# Nanobody substitutions against a RusA family endodeoxyribonuclease

The target is a RusA family crossover junction endodeoxyribonuclease from Eubacteriales.

Target sequence: MRIVLNGVPPSLNRFAGRLNGWEYRGEKERWTSAVQWLAKRELARLGRPAAPDFAHVAITYFFPDRRRRDPDNYGGKFLLDGLTKAGAIRDDSFAHIALTVRGDTDRKRPRTEIVVTEGDKK

Starting nanobody, numbered sequentially along the chain: QVQLVESGGGLVQAGDSLRLSCAASGRIFRLPMMGWFRQAPGKERERVASILSLADVTDYADSVKGRFTISRDNAKRTLYLQMNTLKPEDTAVYYCAAKRGDDWDYWGQGTQVTVSS

The predicted pose of the binder on its target:
């Protein structure tokens, strides 16, 4: 399945203070709920298949500029939670997924692309 | 505290157009799903239209598809429902709503739309 969201989730280091705790929960809820809804819709279109025992999850971020971003701040936690809640993956553990995270730039259309495919266990 | 406020309802003739507005707090407007519901007297509340902001995906009830358009103005934190080619069957109280998780948790007070023959 393929899911596209407008924009890119905030970097995890943006929430590294006490003042950001409330904003963190808001952004988590926003991004996780959007992924859950889109994934549930796509699963319904596909005949509601059961989550595979093992999946490859590929996340590509298209940033609006070339500013430095470190991949460990863009691990996709909110997105993986949404996929799990929708039943698109069993869970986000090493036993059930392989995760690929890539960064790119698209000034005209910043976005997040998620591709979930059934895979072989590694 | 008032979080969603509808406006723009009224009495119109069949075939007329009307635009509903829903002013939302910034916190509520950031929720990923917003929508319009309606309830006619003696009937259950039904979803009319919904929009997912992070993907610009819209969905409509079959009874309004092609006639109604849901949209957002991010600068004004406002949700709209453009209603064209109104019918007497569209007579109802229209509610703005927002979805936090699996449930529609936030509701406005409603605005009356009456379409006469």
């Amino acid at each position: 399945m393929r899911i596209v969201l407008n924009g890119v989730p905030p970097s995890l280091n943006r929430f590294a203070g006490r003042l950001n705790g409330w904003e963190y929960r808001g952004e988590k809820e926003r991004w996780t709920s959007a992924v859950q809804w889109l994934a549930k819709r796509e699963l319904a279109r596909l005949g509601r298949p059961a989550a595979p025992d093992f999946a490859h999850v590929a996340i590509t971020y298209f940033f609006p500029d070339r500013r430095r971003r470190d991949p460990d701040n863009y691990g996709g936690k909110f997105l993986l939670d949404g996929l799990t809640k929708a039943g698109a993956i069993r869970d986000d553990s090493f036993a059930h997924i392989a995760l690929t995270v890539r960064g790119d730039t698209d000034r005209k259309r910043p976005r997040t692309e998620i591709v979930v495919t059934e895979g072989d266990k590694k | 505290q008032v979080q969603l406020v509808e406006s723009g309802g009224g009495l119109v003739q069949a075939g007329d157009s009307l635009r509903l507005s829903c002013a939302a707090s910034g916190r509520i407007f950031r929720l990923p799903m917003m929508g319009w519901f309606r309830q006619a007297p003696g009937k259950e509340r039904e979803r009319v239209a919904s929009i997912l902001s992070l993907a610009d995906v819209t969905d409509y009830a079959d009874s309004v598809k092609g006639r109604f358009t849901i949209s957002r103005d991010n600068a004004k934190r406002t949700l709209y429902l453009q209603m064209n080619t109104l019918k007497p069957e569209d007579t109802a109280v229209y509610y703005c709503a927002a979805k936090r998780g699996d449930d529609w948790d936030y509701w406005g007070q409603g605005t009356q739309v009456t379409v006469s023959s």

All structures are computed, and each binding change reflects how a model rates the predicted interface rather than a measurement.

## 1. What does p.Ala55Phe/p.Arg100Pro do?

Prediction: The modelled interface deteriorates sharply, leaving no reliable pose. In the parent (the best design so far), Ala55 of CDR2 rests against target Leu38, and Arg100 of CDR3 forms a salt bridge with target Glu29. Proline cannot supply that charge and phenylalanine needs much more room, so either could be responsible.

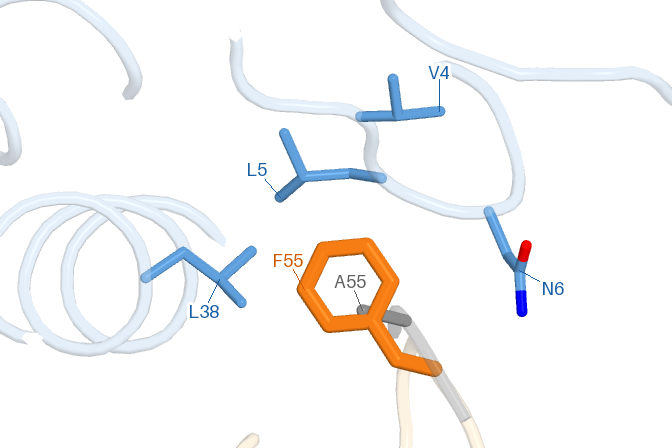
p.Ala55Phe near target Leu5, Asn6 and Leu38, with the old side chain gray, the new one orange and target residues blue. Here and below, any dashes link polar atoms that lie close in one sampled model; the text goes by what most predictions agree on, which may be fewer bonds.

## 2. How does p.Arg30Pro/p.Leu54Asn/p.Arg100Lys/p.Asp102Asn fare?

Prediction: It is strongly disfavored by the calculation and cannot be placed with confidence. The parent's Leu54 lies against target Leu5, Arg30, Trp31 and Ala34, a largely nonpolar surface that asparagine probably suits poorly. Proline may disturb the backbone hydrogen bond from binder Arg30, in CDR1, to target Arg30. The milder CDR3 substitutions alter the partners of target Glu29 and Gln36.

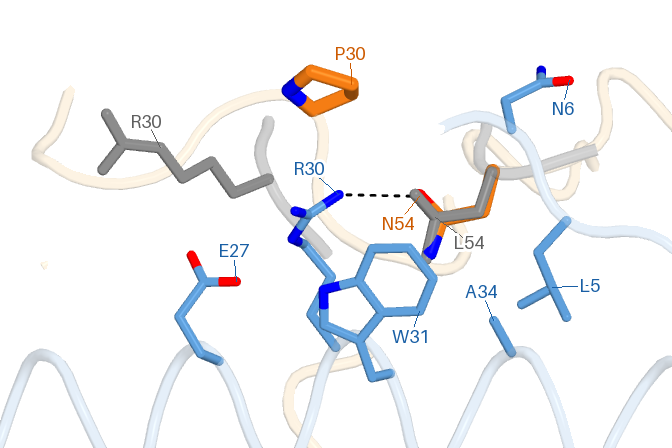
p.Leu54Asn and p.Arg30Pro beside target Leu5, Asn6, Arg30, Trp31 and Ala34.

## 3. What follows from p.Pro32Gln/p.Ala55His?

Prediction: Predicted affinity decreases steeply, and no dependable pose emerges. Binder Pro32 sits against Arg30 and Ser33 on the target helix, while Ala55 meets target Leu38. Both compact, nonpolar residues become larger and more polar, which may spoil the fit, though their effects cannot be separated.

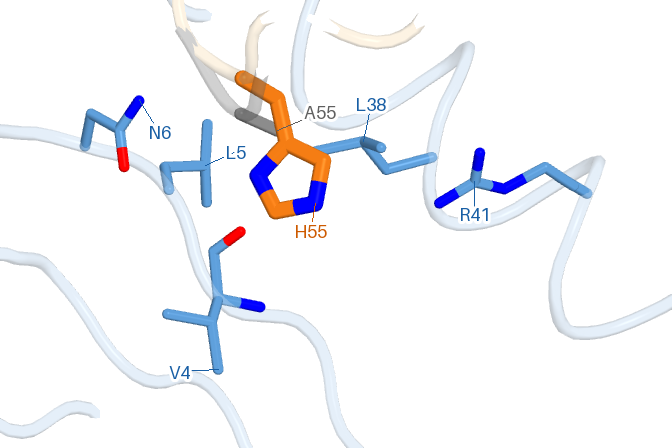
p.Ala55His near target Leu5, Asn6, Leu38 and Arg41.

## 4. What is the effect of p.Arg30Lys/p.Leu54Val?

Prediction: The mutant underperforms in silico, and its pose is uncertain. Lysine preserves the charge at binder position 30, where the parent's hydrogen bond uses the backbone anyway. Valine is the likelier cause: being shorter, it may not fill the site where Leu54 meets target Trp31 and pairs its backbone with that of target Asn6.

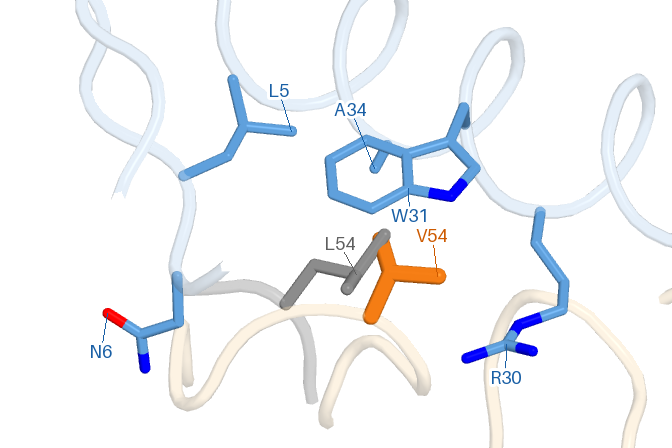
p.Leu54Val among target Leu5, Asn6, Arg30, Trp31 and Ala34.

## 5. Does p.Arg27Ser/p.Gly101Phe change anything?

Prediction: The modelled interface rates about the same, so the parent stays. Serine gives up the contact that Arg27 of CDR1 makes with target Trp22. In CDR3, Gly101 only grazes target Ser33, whereas phenylalanine lies against target Glu29. The loss and gain may cancel, or both may matter little.

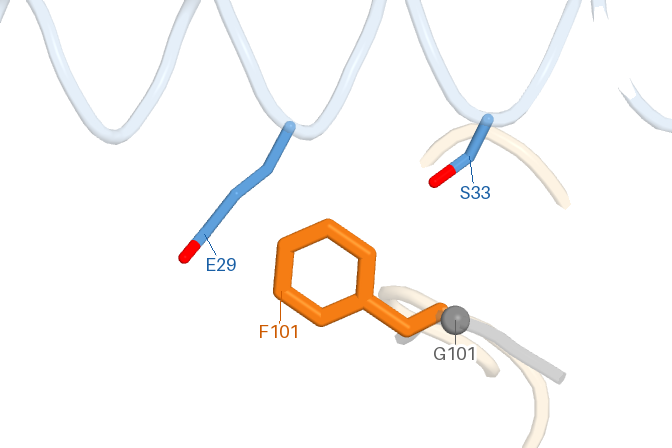
p.Gly101Phe beside target Glu29 and Ser33.

## 6. What happens with p.Pro32Phe/p.Ser53Leu?

Prediction: Predicted affinity increases, and this mutant becomes the parent. Phe32 keeps proline's contacts with target Arg30 and Ser33 and also reaches target Trp37. Binder position 53 only brushes target Asn6, before and after. The backbone hydrogen bond to target Arg30 passes from binder Arg30 to Phe29. Added aromatic packing is a plausible explanation, but neither substitution is tested alone.

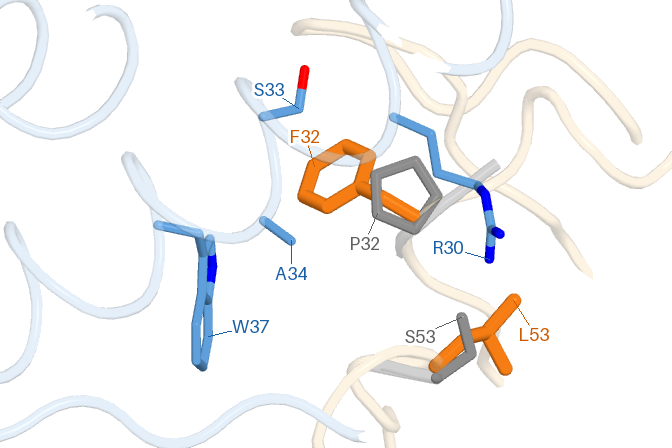
p.Pro32Phe and p.Ser53Leu with target Arg30, Ser33, Ala34 and Trp37.

## 7. What does p.Met33Ile do?

Prediction: It is predicted to impair binding. Both methionine and isoleucine at this CDR1 position touch target Trp37, so the contacts do not explain the decline. Methionine's flexible, unbranched chain may settle against the indole ring more comfortably.

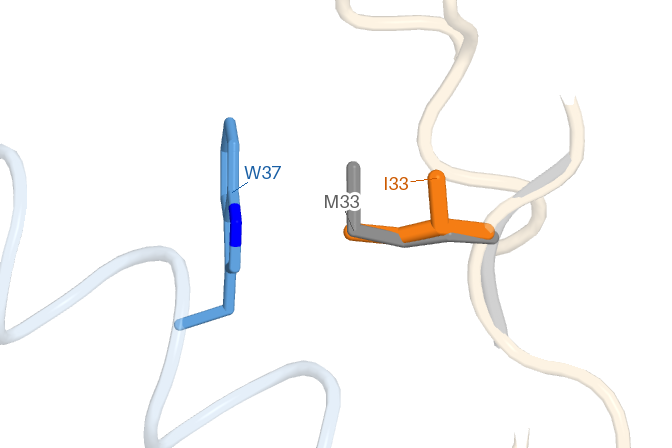
p.Met33Ile against target Trp37.

## 8. How does p.Phe32Thr/p.Leu54Ile compare with the parent?

Prediction: It underperforms badly in silico, with no trustworthy pose. Threonine removes the binder ring that spans target Arg30, Ser33 and Trp37. Isoleucine keeps position 54 hydrophobic but branches next to the backbone, which may hinder its fit beside target Leu5 and Trp31. Either change could account for the drop.

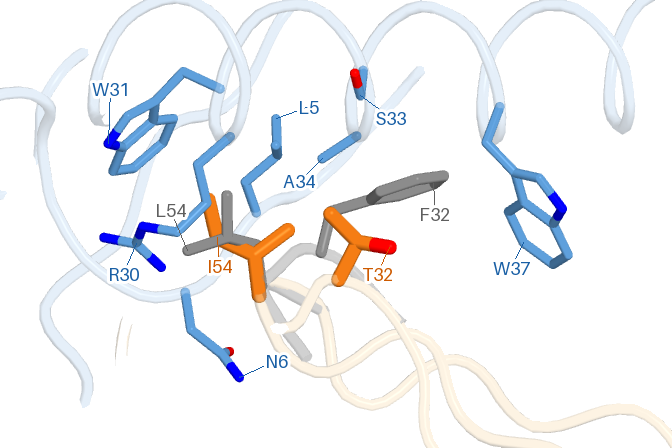
p.Leu54Ile and p.Phe32Thr with target Leu5, Arg30, Trp31, Ser33 and Trp37.

## 9. What comes of p.Met33Asn/p.Leu52Tyr?

Prediction: The modelled interface deteriorates severely, and the binder's placement becomes unreliable. In the parent, Met33 and the CDR2 residue Leu52 both touch target Trp37, and Leu52 also covers target Ala34 and Leu38. Asparagine brings a polar amide to this hydrophobic patch, and tyrosine may be too bulky for it.

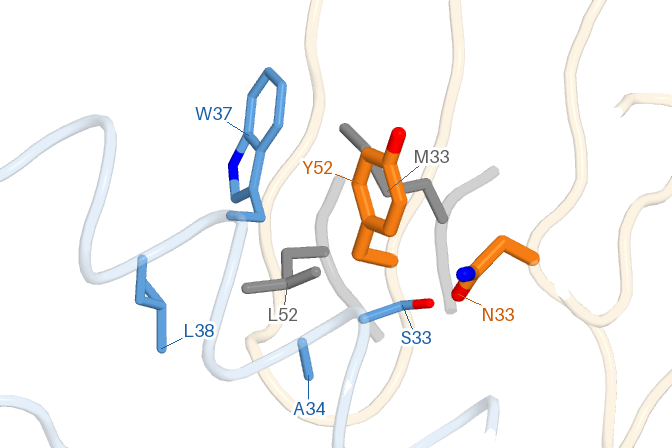
p.Leu52Tyr and p.Met33Asn facing target Ala34, Trp37 and Leu38.

## 10. What is the effect of p.Arg30Ser?

Prediction: Predicted affinity is essentially unchanged, and the parent is kept. Here binder Arg30 only skims target Trp22, Gly26, Glu29 and Arg30, while serine settles against Gly26. The long, charged side chain appears dispensable in this parent.

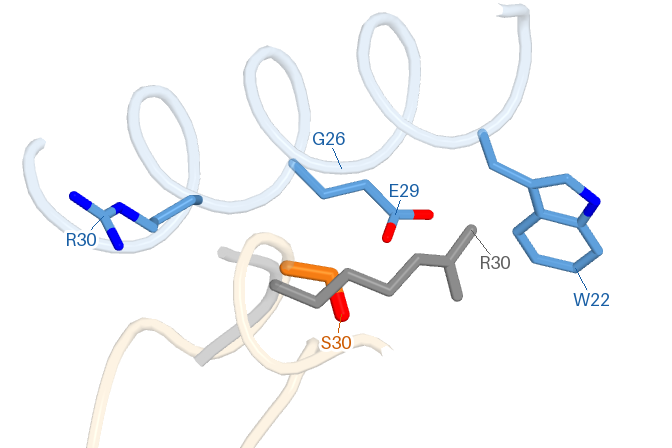
p.Arg30Ser near target Trp22, Gly26, Glu29 and Arg30.

## 11. How does p.Leu54Glu/p.Val57Gln fare?

Prediction: The calculation heavily disfavors it and finds no convincing pose. Glutamate puts a charge where binder Leu54 nestles among target Leu5, Trp31 and Ala34, and nearby target Arg30 apparently offers too little compensation. Glutamine also replaces the nonpolar contact of binder Val57 with target Trp37, so both substitutions may contribute.

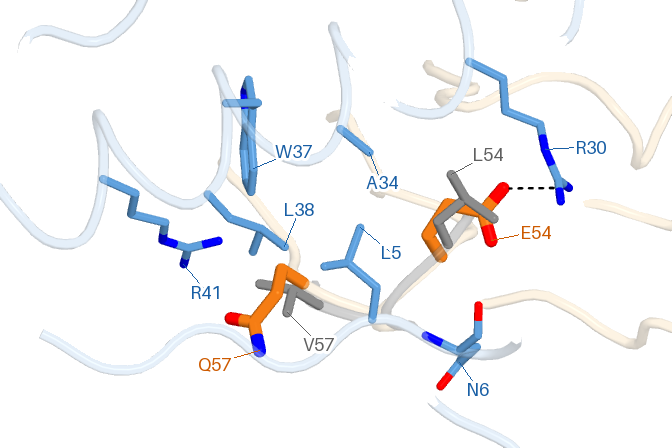
p.Leu54Glu and p.Val57Gln with target Leu5, Arg30, Ala34, Trp37 and Arg41.

## 12. What happens with p.Leu54Phe/p.Ala55Gln?

Prediction: The mutant performs on a par with the parent in silico and is not carried forward. The pose shifts. Phe54 retains target Arg30, Trp31 and Ala34 but loses Leu5 and the backbone pairing with Asn6. Gln55 leaves target Leu38 and takes over both strand residues, hydrogen bonding to Asn6 through its backbone and side chain.

Binder Asp59 gains a salt bridge to target Arg41, while binder Phe29 and Asp56 lose their hydrogen bonds and Leu52 parts from target Leu38. Larger residues can therefore fit at 54 and 55, apparently by trading one set of contacts for another.

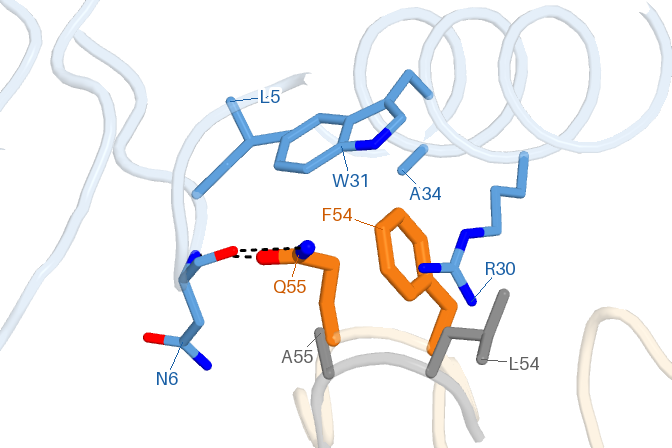
p.Leu54Phe and p.Ala55Gln near target Leu5, Asn6, Trp31 and Ala34, with the old binder laid onto the new pose.

## 13. What does p.Phe29Tyr/p.Leu52Ser do?

Prediction: It is predicted to impair binding greatly. Tyr29 keeps the backbone hydrogen bond to target Arg30 but loses phenylalanine's packing on target Glu23 and Gly26. Ser52 still touches target Trp37 but no longer Ala34 or Leu38. Binder Phe32 picks up Ala34, yet the thinner hydrophobic cover at position 52 is a plausible cause of the decline.

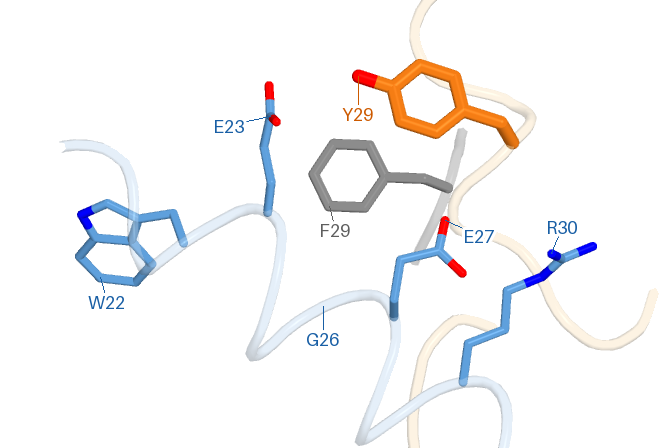
p.Phe29Tyr near target Trp22, Glu23, Gly26 and Arg30.

## 14. What follows from p.Leu31Ile?

Prediction: The modelled interface improves, making this mutant the new parent. Binder Leu31 has only glancing contact with target Arg30, whereas Ile31 forms a backbone hydrogen bond to it, replacing the one from Phe29. This single substitution earns the credit, although a relocated bond does not fully explain the gain. Isoleucine's branching may favor a better-fitting CDR1 shape.

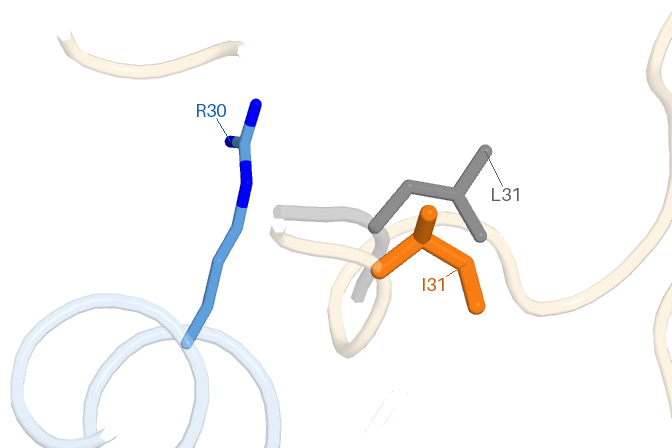
p.Leu31Ile beside target Arg30.

## 15. How does p.Phe29Leu/p.Leu52Met/p.Leu53Tyr/p.Leu54His compare?

Prediction: Predicted affinity decreases markedly, although many contacts survive. Leu29 keeps target Glu23 and gains a backbone hydrogen bond to target Arg30, but loses Trp22 and Gly26. Met52 touches the same residues as leucine, and Tyr53 leans on target Arg30. His54 preserves the backbone pairing with target Asn6 but loses Ala34. Binder Ala55 and Arg100 gain packing on target Leu38 and Glu29, respectively.

The contacts alone do not account for so large a drop. A polar imidazole in the hydrophobic site of position 54 is one candidate.

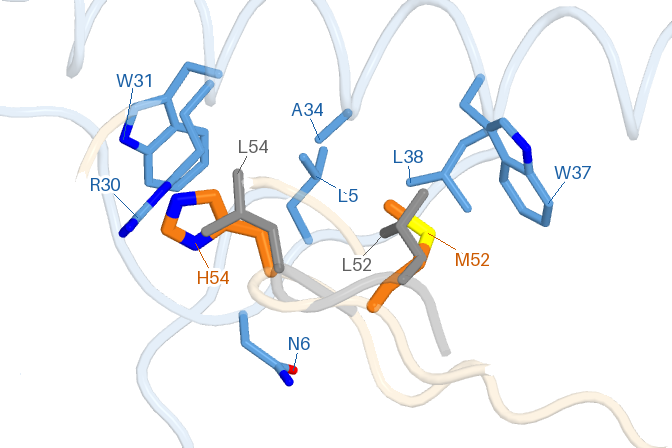
p.Leu54His and p.Leu52Met with target Leu5, Asn6, Trp31, Ala34, Trp37 and Leu38.

## 16. What is the effect of p.Phe32Ile/p.Leu53Ile/p.Ala55Arg/p.Asp56Ile?

Prediction: The mutant is strongly disfavored by the calculation, and its pose is unresolved. Ile32 lacks the ring that covers target Ser33, Ala34 and Trp37, and Ile56 cannot reproduce aspartate's side-chain hydrogen bonding with target Asn6. Arginine adds bulk and charge near target Val4, Leu5 and Leu38, while binder position 53 has little contact to lose. No single cause can be assigned.

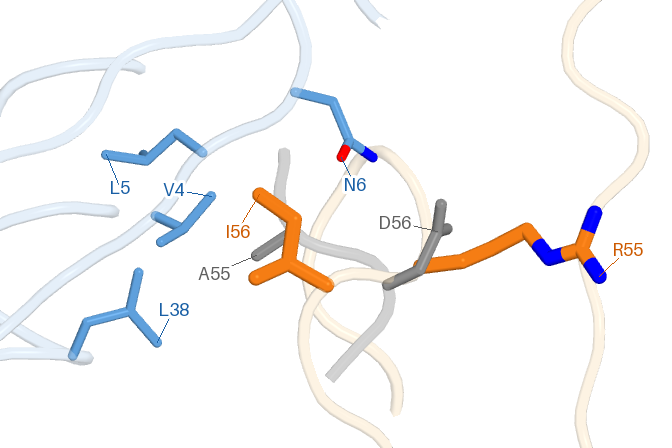
p.Asp56Ile and p.Ala55Arg near target Val4, Leu5, Asn6 and Leu38, with the mutant laid onto the parent's pose.

## 17. What comes of p.Ile28Thr/p.Phe29Ser/p.Leu52Val/p.Asp105Ser?

Prediction: It outperforms the parent in silico, and all four substitutions are carried forward. Ser29 keeps target Gly26 but gives up Trp22 and Glu23. Binder Arg30 now lies against target Trp22 and Glu29, forming a salt bridge with the latter despite approaching the like charge of target Arg25. The smaller serine may make room for this.

Val52 retains target Trp37 and Leu38 while releasing Ala34, and binder Val57 loses Trp37. Binder positions 28 and 105 make no lasting contact before or after. The gain belongs to the set as a whole.

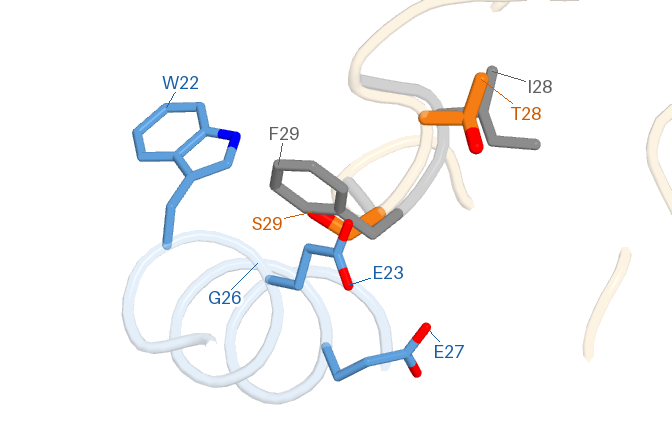
p.Phe29Ser and p.Ile28Thr near target Trp22, Glu23, Gly26 and Glu27.

## 18. How does p.Arg27Tyr/p.Arg30Gly/p.Leu53Arg/p.Leu54Phe fare?

Prediction: The modelled interface deteriorates drastically, with no credible pose. Glycine removes the binder side chain that now engages target Trp22 and Glu29, and Tyr27 changes another partner of Trp22. Arg53 brings positive charge near target Arg30. Phe54, tolerated earlier alongside Gln55, lacks that partner here. Any of these could contribute.

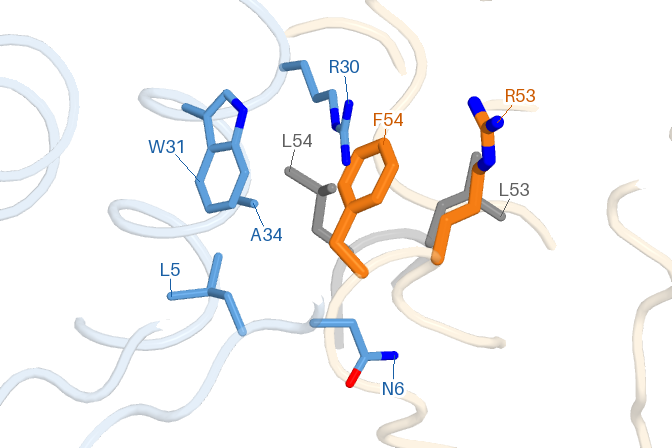
p.Leu54Phe and p.Leu53Arg near target Leu5, Asn6, Arg30, Trp31 and Ala34.

## 19. What does p.Asp103Ser do?

Prediction: Predicted affinity holds about level, so the parent stays. Neither aspartate nor serine at this CDR3 position makes sustained contact with the target, and the charge seems to matter little.

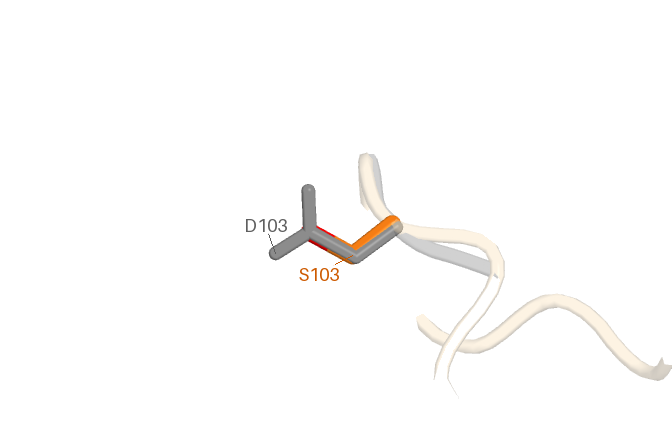
p.Asp103Ser, with no target residue close enough to be drawn.

## Which design ranks highest, and what does this target want?

Mutant 17 is the overall best, with a confidently modelled interface and predicted binding far better than the start. It carries p.Ile28Thr/p.Phe29Ser/p.Leu31Ile/p.Pro32Phe/p.Leu52Val/p.Ser53Leu/p.Asp105Ser.

Final sequence: QVQLVESGGGLVQAGDSLRLSCAASGRTSRIFMMGWFRQAPGKERERVASIVLLADVTDYADSVKGRFTISRDNAKRTLYLQMNTLKPEDTAVYYCAAKRGDDWSYWGQGTQVTVSS

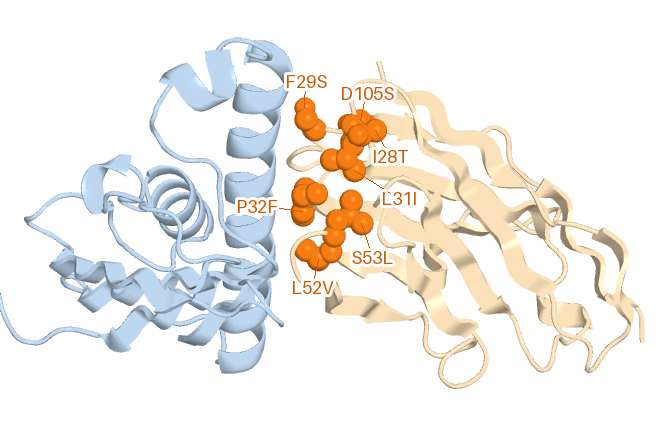
The whole final complex, with the target pale blue, the binder pale orange and side chains that differ from the start as orange spheres.

The predictions favor hydrophobic cover of the target helix around Ala34, Trp37 and Leu38. The binder supplies it with aromatic Phe32, flexible Met33, aliphatic valine or leucine at 52, and Ala55 and Val57. Binder Leu54 fits between that helix and the target strand, pairing its backbone with target Asn6, which binder Asp56 also hydrogen bonds.

Further along the helix, the calculations favor binder Ile31, whose backbone bonds to target Arg30. In the final design, small Ser29 sits on target Gly26, and binder Arg30 and Arg100 pair with target Glu29, although serine is tolerated at 30 in an earlier parent. Binder position 103 appears permissive.

The predictions argue against isoleucine at binder position 33. They also discourage polar, charged or β-branched residues at 54, serine or tyrosine at 52, and loss of the ring at 32, although these warnings all come from combined substitutions. Larger residues at 54 and 55 hold level only as the Phe54/Gln55 pair, in a shifted pose.